User: The target is the ribosomal processing cysteine protease Prp, from the Terrabacteria group: MIQIRIREVDGHFIGLHFSGHAGSDEPGRDLICAAISSIAFGTLNALETMKPQQKLSVEENEIDIEVLNPDQVTDTILRTAYIQCETVRDQNQEFIQIKKEKVK

The starting design is an 87-residue minibinder: MTEEEKEEILEEARELARELMRLAVEIVNDDGSNIDELVDQARDVAERILDLAAEVIRDGPNYEAIALAAYAAQALGYGERLRARAQ

Co-folded model of the target and the binder:
Amino acid sequence: MIQIRIREVDGHFIGLHFSGHAGSDEPGRDLICAAISSIAFGTLNALETMKPQQKLSVEENEIDIEVLNPDQVTDTILRTAYIQCETVRDQNQEFIQIKKEKVK
Amino acid sequence: MTEEEKEEILEEARELARELMRLAVEIVNDDGSNIDELVDQARDVAERILDLAAEVIRDGPNYEAIALAAYAAQALGYGERLRARAQ
């Protein structure tokens, strides 16, 4: 199960977390993992291009993005990533769980 | 190609995708000392993934090959951007 968690404060996205649970050899898991990983790195590419120097952690089964100076651009980038992940999840619900977390 | 040959190609691409992720982790955590070497290694791995995916796609549409190619391109692109910033 791929876990995607969005952190928000006052309706603004300030963080995005990807963790991949490598279950047993489920058919189609490698395809879905590749699609989500492409979105994750695409988001990192957008941030590096338009709003570099965010707080990042990249591990084999975990990517975390925390926006240090939130603004409309970073919010749009993270919302775009969220929409793209939802689009993949809608046809693959047994592999992907998406949650939003309100942070104070 | 046969379905068996296609699956062998995809399995190699999956292994390389895991290696590319390990390299991406090293690149992100590198202080700049080895970034040129790490990005060069990542490029070699990503280009191999793209070649394998292209071989599968030439035999017909394949969603996994397409997803692996997209991932390889995005992960390498990120590594290259980090190298450019370090220079």
């Amino acid at each position: 199960m791929i876990q995607i968690r969005i952190r928000e404060v006052d309706g603004h996205f300030i963080g995005l977390h990807f963790s991949g649970h490598a279950g047993s050899d489920e058919p189609g898991r490698d395809l879905i993992c590749a699609a989500i990983s492409s979105i994750a790195f695409g988001t990192l590419n957008a941030l590096e291009t338009m709003k570099p120097q965010q707080k990042l952690s990249v591990e084999e089964n975990e990517i975390d993005i925390e926006v240090l100076n939130p603004d409309q651009v970073t919010d749009t980038i993270l919302r775009t990533a969220y929409i793209q992940c939802e689009t993949v999840r809608d046809q693959n619900q047994e592999f992907i769980q998406i949650k939003k977390e309100k942070v104070k | 190609m046969t379905e068996e040959e296609k699956e062998e190609i995809l399995e190699e691409a999956r292994e390389l995708a895991r290696e590319l992720m390990r390299l991406a982790v090293e690149i992100v955590n590198d202080d700049g000392s080895n970034i040129d070497e790490l990005v060069d290694q990542a490029r070699d791995v990503a280009e191999r993934i793209l070649d394998l995916a292209a071989e599968v796609i030439r035999d017909g549409p394949n969603y996994e090959a397409i997803a692996l190619a997209a991932y390889a391109a995005q992960a390498l692109g990120y590594g290259e951007r980090l190298r450019a910033r370090a220079q």

Where do they meet?

Advisor: Binder helix 3 lies along a helical stretch of the target, from D30 to T49, that includes F41, N45 and E48. Binder helix 1 also reaches D30 and F41, along with the target's strand and loop residues V58, E59, E60 and I63. All structures and binding effects here are computed, and none has been checked by experiment.

User: The first trial is R85Y. What does it do?

Advisor: Binder R85, on helix 3, forms a salt bridge with target E48. With tyrosine, predicted affinity is far lower. The ring only grazes E48 and P52, and binder R81 also loses its packing against E48. A neutral side chain cannot replace the charge pair, which probably explains the drop.

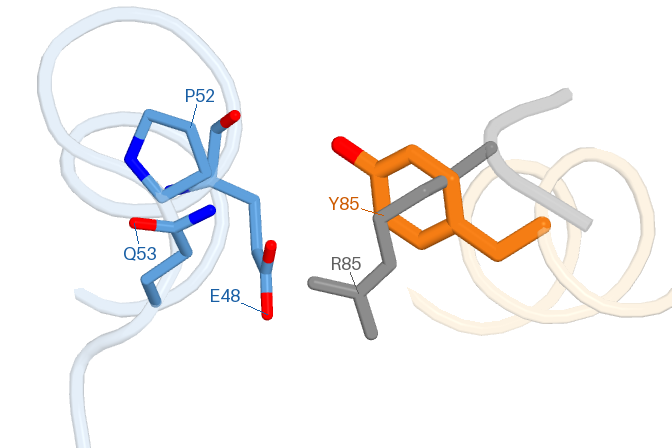
R85Y beside target E48, P52 and Q53, with the old side chain in gray, the new one in orange and target residues in blue. The close-ups each come from a single predicted structure, whose polar contacts are dashed; a bond that most other predictions lack is treated as absent in the text.

User: Back on the starting design, what about A70N?

Advisor: A70, on helix 3, hardly reaches target S38. The mutation is predicted to be tolerated, with no real gain. Asparagine sits just as loosely there. Binder Y71 gains a backbone hydrogen bond to S38 while some packing slips elsewhere, so the changes may cancel.

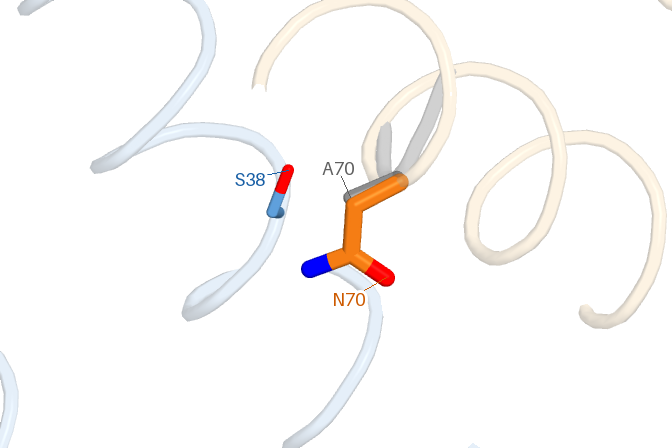
A70N next to target S38.

User: And R81A?

Advisor: R81, on helix 3, hydrogen bonds to target N45 and T49 and lies against N45 and E48. The alanine variant is far less likely to bind, by the model. No reliable bound arrangement emerges, so its contacts are unknown. Presumably a methyl group cannot stand in for arginine's reach and hydrogen bond donors.

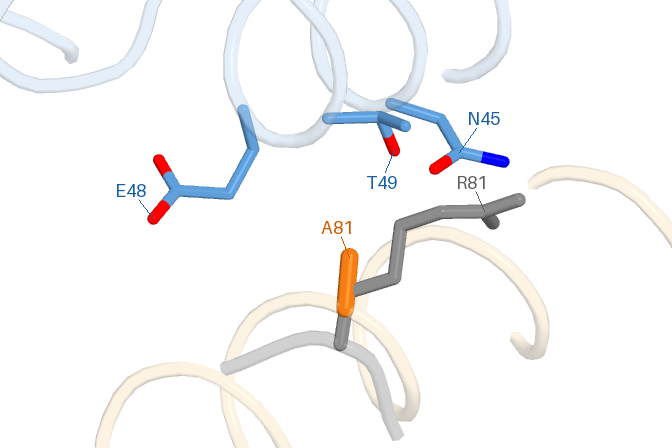
R81A with target N45, E48 and T49.

User: How does A75F fare?

Advisor: A75, also on helix 3, rests against target F41. Phenylalanine is predicted to be severely damaging, and the complex cannot be modeled with confidence. The likely cause is crowding: where alanine already touches the target's ring, there may be no room for another.

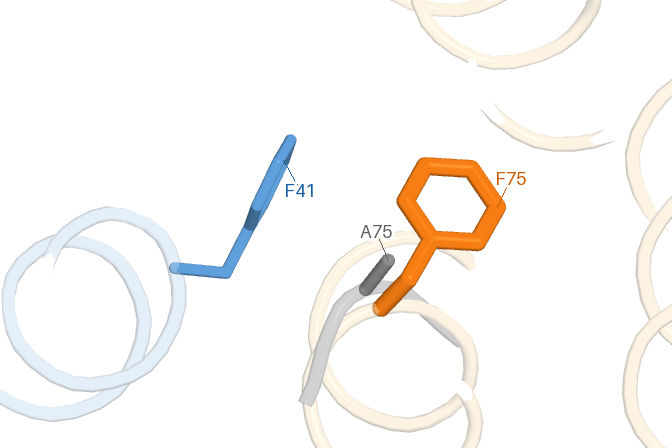
A75F beside target F41.

User: What happens with Q74S?

Advisor: Q74, on helix 3, packs against target F41 and G42 and hydrogen bonds to N45 through both side chain and backbone. Predicted affinity is lower with serine. The F41 contact and backbone bond survive, but the G42 contact and side-chain bond disappear. Serine is polar too, but apparently too short.

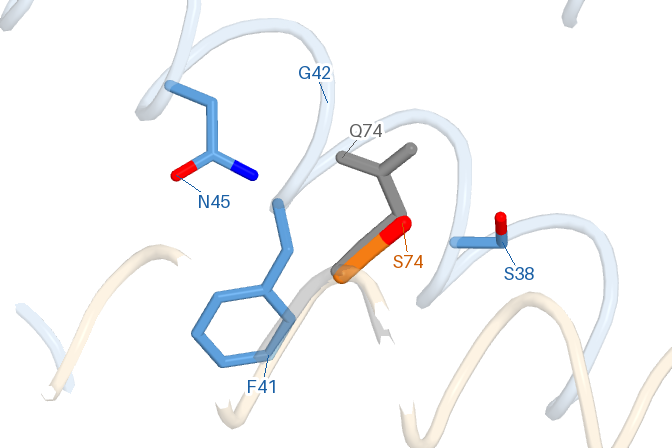
Q74S among target S38, F41, G42 and N45.

User: What about A70S?

Advisor: This replaces the alanine that just brushes target S38, and predicted affinity is essentially unchanged. Serine makes a hydrogen bond to S38, while binder V25 loses contact with target E60. The new bond may merely replace one to water. Neither mutation at position 70 is kept.

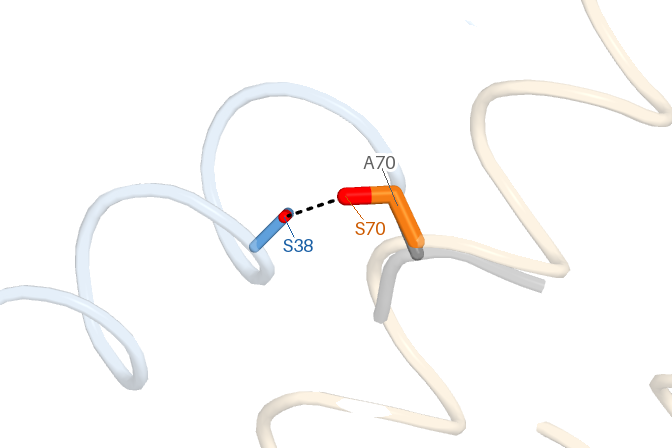
A70S next to target S38.

User: What does R18Y do?

Advisor: R18, on helix 1, has no consistent contact with the target. The variant is inferior by the score. Tyrosine hydrogen bonds to target E60, but binder M21 stops packing on that residue. That trade may be poor, or the loss of positive charge near an acidic surface may matter.

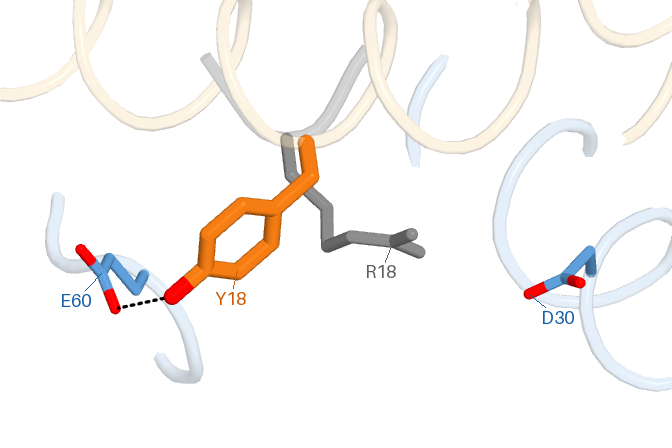
R18Y with target D30 and E60.

User: And Y71F?

Advisor: Y71, on helix 3, lies against target S37 and F41. Removing its hydroxyl is predicted to be tolerated. Phenylalanine keeps both contacts, suggesting that the ring does the work. With no gain, the starting design remains the running best.

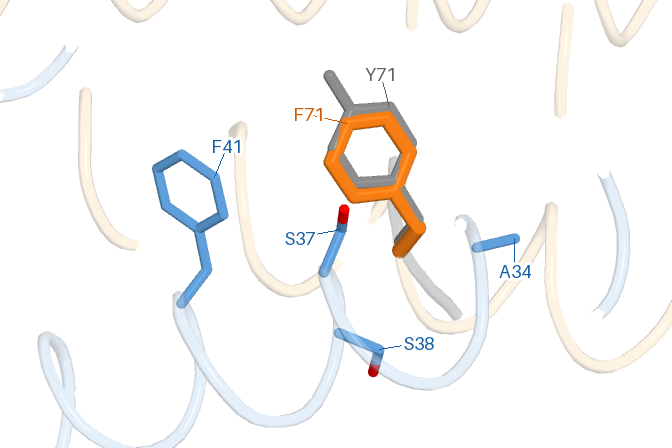
Y71F among target A34, S37, S38 and F41.

User: How about Y78L?

Advisor: Y78, on helix 3, covers target F41, L44 and N45, with a backbone hydrogen bond to N45. The leucine variant is expected to be a weaker binder. It keeps F41, L44 and the backbone bond but no longer packs on N45, and binder R85 loses packing against E48. Leucine probably suits the nonpolar patch but covers less of it.

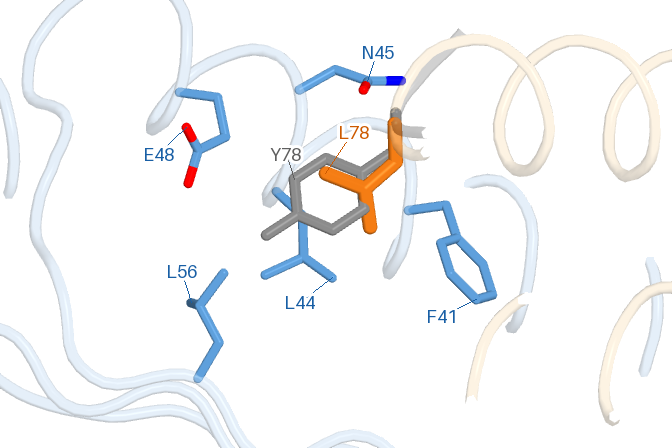
Y78L with target F41, L44, N45, E48 and L56.

User: And Y78R, at the same position?

Advisor: Here arginine replaces the ring lying over target F41, L44 and N45. Predicted affinity is much lower, and there is no dependable model of the bound state. Placing a charge against phenylalanine and leucine is plausibly costly, even with acidic E48 nearby.

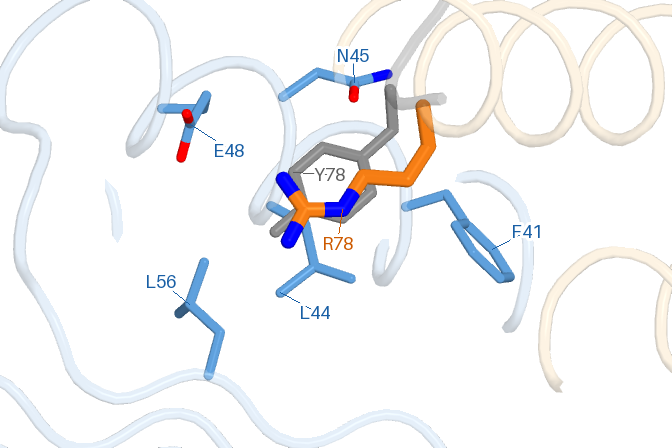
Y78R with target F41, L44, N45, E48 and L56.

User: What comes of R22L?

Advisor: R22, on helix 1, leans on target E60. The mutation is predicted to be damaging. Leucine still touches E60, but binder V25 no longer does. Although arginine makes no salt bridge here, its charge may suit this acidic loop better than a hydrocarbon does.

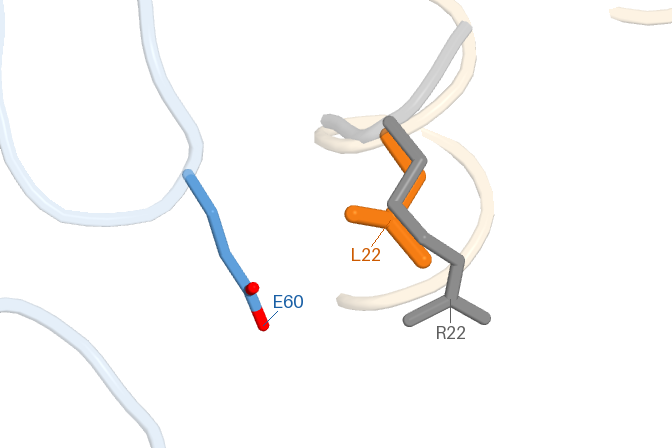
R22L beside target E60.

User: What about V28E?

Advisor: V28, on helix 1, packs against V58 in a target strand. With glutamate, the design is less likely to bind, by the model. The V58 contact stays, but helix 3 contacts rearrange: Y78 trades packing on target N45 for E48 and V58, while R81 and R85 lose packing on E48. A carboxylate is probably a poor partner for valine.

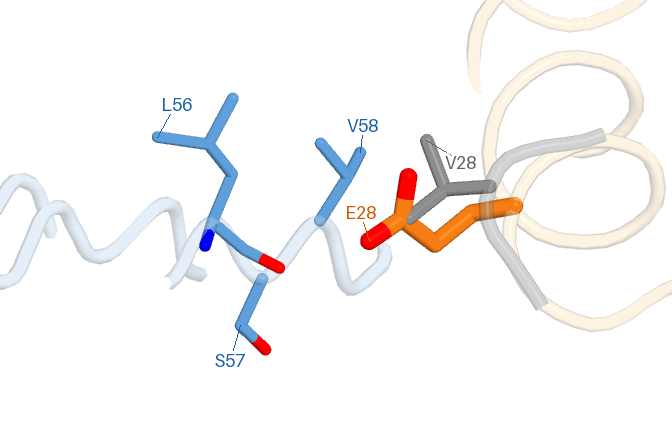
V28E along target L56, S57 and V58.

User: And V28A?

Advisor: This trims the valine facing target V58, and the result is inferior by the score. Alanine still reaches V58, but packing is lost between binder R22 and target E60, and between binder Y78 and target N45. Together, the two variants suggest that this spot needs both nonpolar character and some bulk.

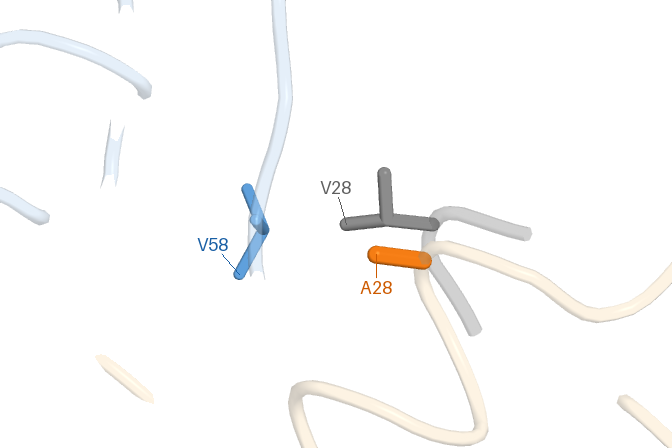
V28A beside target V58.

User: What does M21R do?

Advisor: M21, on helix 1, packs against target F41, E60 and I63. With arginine, predicted affinity is far higher, and this becomes the running best. Arginine preserves that packing and adds hydrogen bonds to the backbone of E59 and E60. Its long stem seems to do methionine's job while its tip donates to backbone carbonyls, in an acidic region that should welcome the charge.

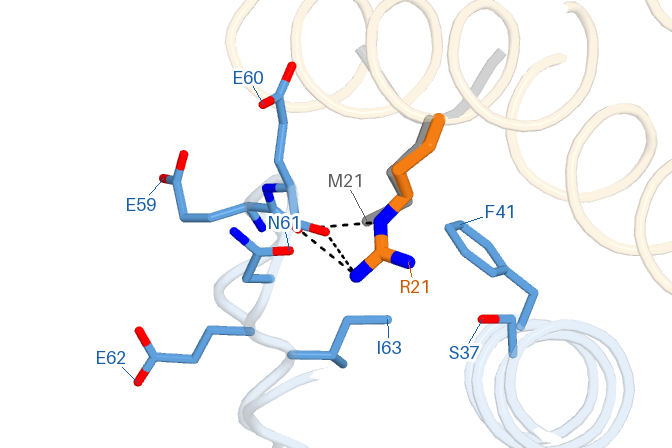
M21R among target S37, F41, E59, E60, N61, E62 and I63.

User: With M21R carried forward, how does Y78N fare?

Advisor: It replaces the tyrosine spanning target F41, L44 and N45, and the variant is expected to be a much weaker binder than the running best. Asparagine keeps F41 and the backbone bond and adds a side-chain hydrogen bond to N45. However, packing on L44 and N45 goes, as does binder R81's bond to N45. All three replacements point to a need for a broad, largely nonpolar side chain.

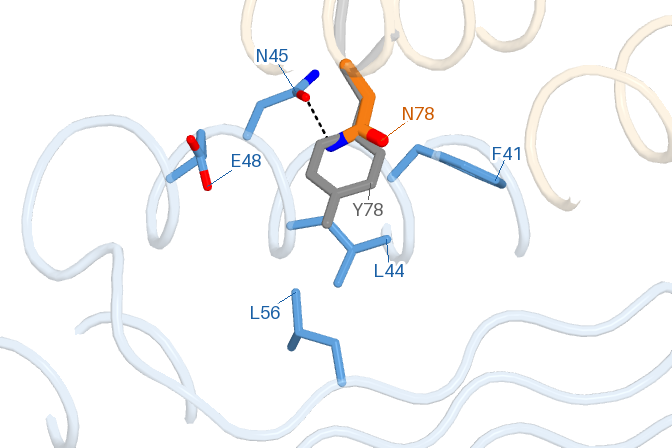
Y78N with target F41, L44, N45, E48 and L56.

User: And L68Q, on the same running best?

Advisor: L68, on helix 3, sits against target A34. Glutamine is predicted to be advantageous and is kept. It touches A34 just as leucine does, with no new bond, so the contacts do not explain the gain.

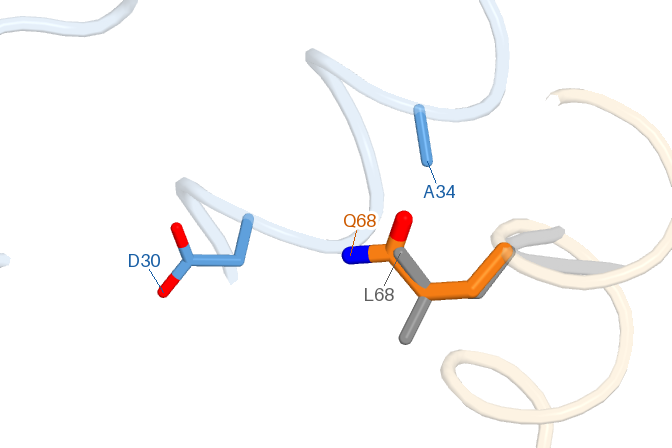
L68Q near target D30 and A34.

User: Which design is best overall?

Advisor: M21R+L68Q is far superior to the start by the score, and its interface is modeled with confidence. In that model R21 retains its bond to the backbone of target E59, though not E60.

Its sequence is: MTEEEKEEILEEARELARELRRLAVEIVNDDGSNIDELVDQARDVAERILDLAAEVIRDGPNYEAIAQAAYAAQALGYGERLRARAQ

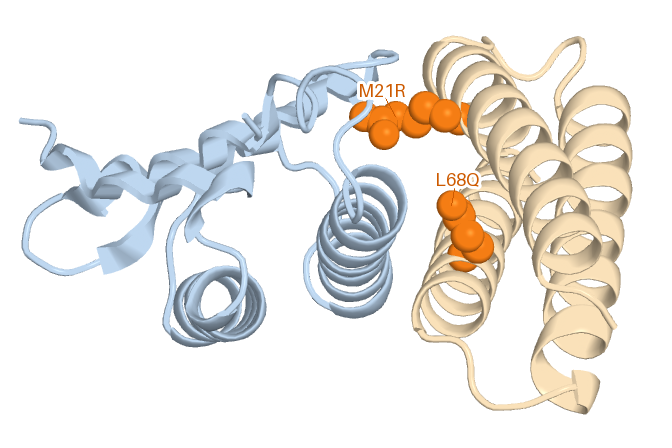
The whole final complex, with the target in pale blue, the binder in pale orange and the side chains at mutated positions 21 and 68 as orange spheres.

User: So what does this target want from a binder?

Advisor: The predictions favor close packing around target F41, with long polar side chains on either side. On the binder, that means an aromatic ring at 71, a small residue at 75, tyrosine at 78, and valine at 28 against target V58.

They also favor arginine at 21 to combine packing with bonding to the target's backbone, at 22 beside E60, at 81 for N45 and T49, and at 85 for E48. Glutamine is preferred at 74, where it reaches N45, and over leucine at 68. Position 70 accepts small polar residues without benefit. Binder R14's salt bridge to target D30 persists, but no trial tests it.

The models argue against bulk at 75, charge or reduced size at 28 and 78, shortening 74, and giving up the arginines at 18, 22, 81 or 85. An added hydrogen bond is not enough by itself: the largest predicted gain comes where new bonds leave the existing packing intact.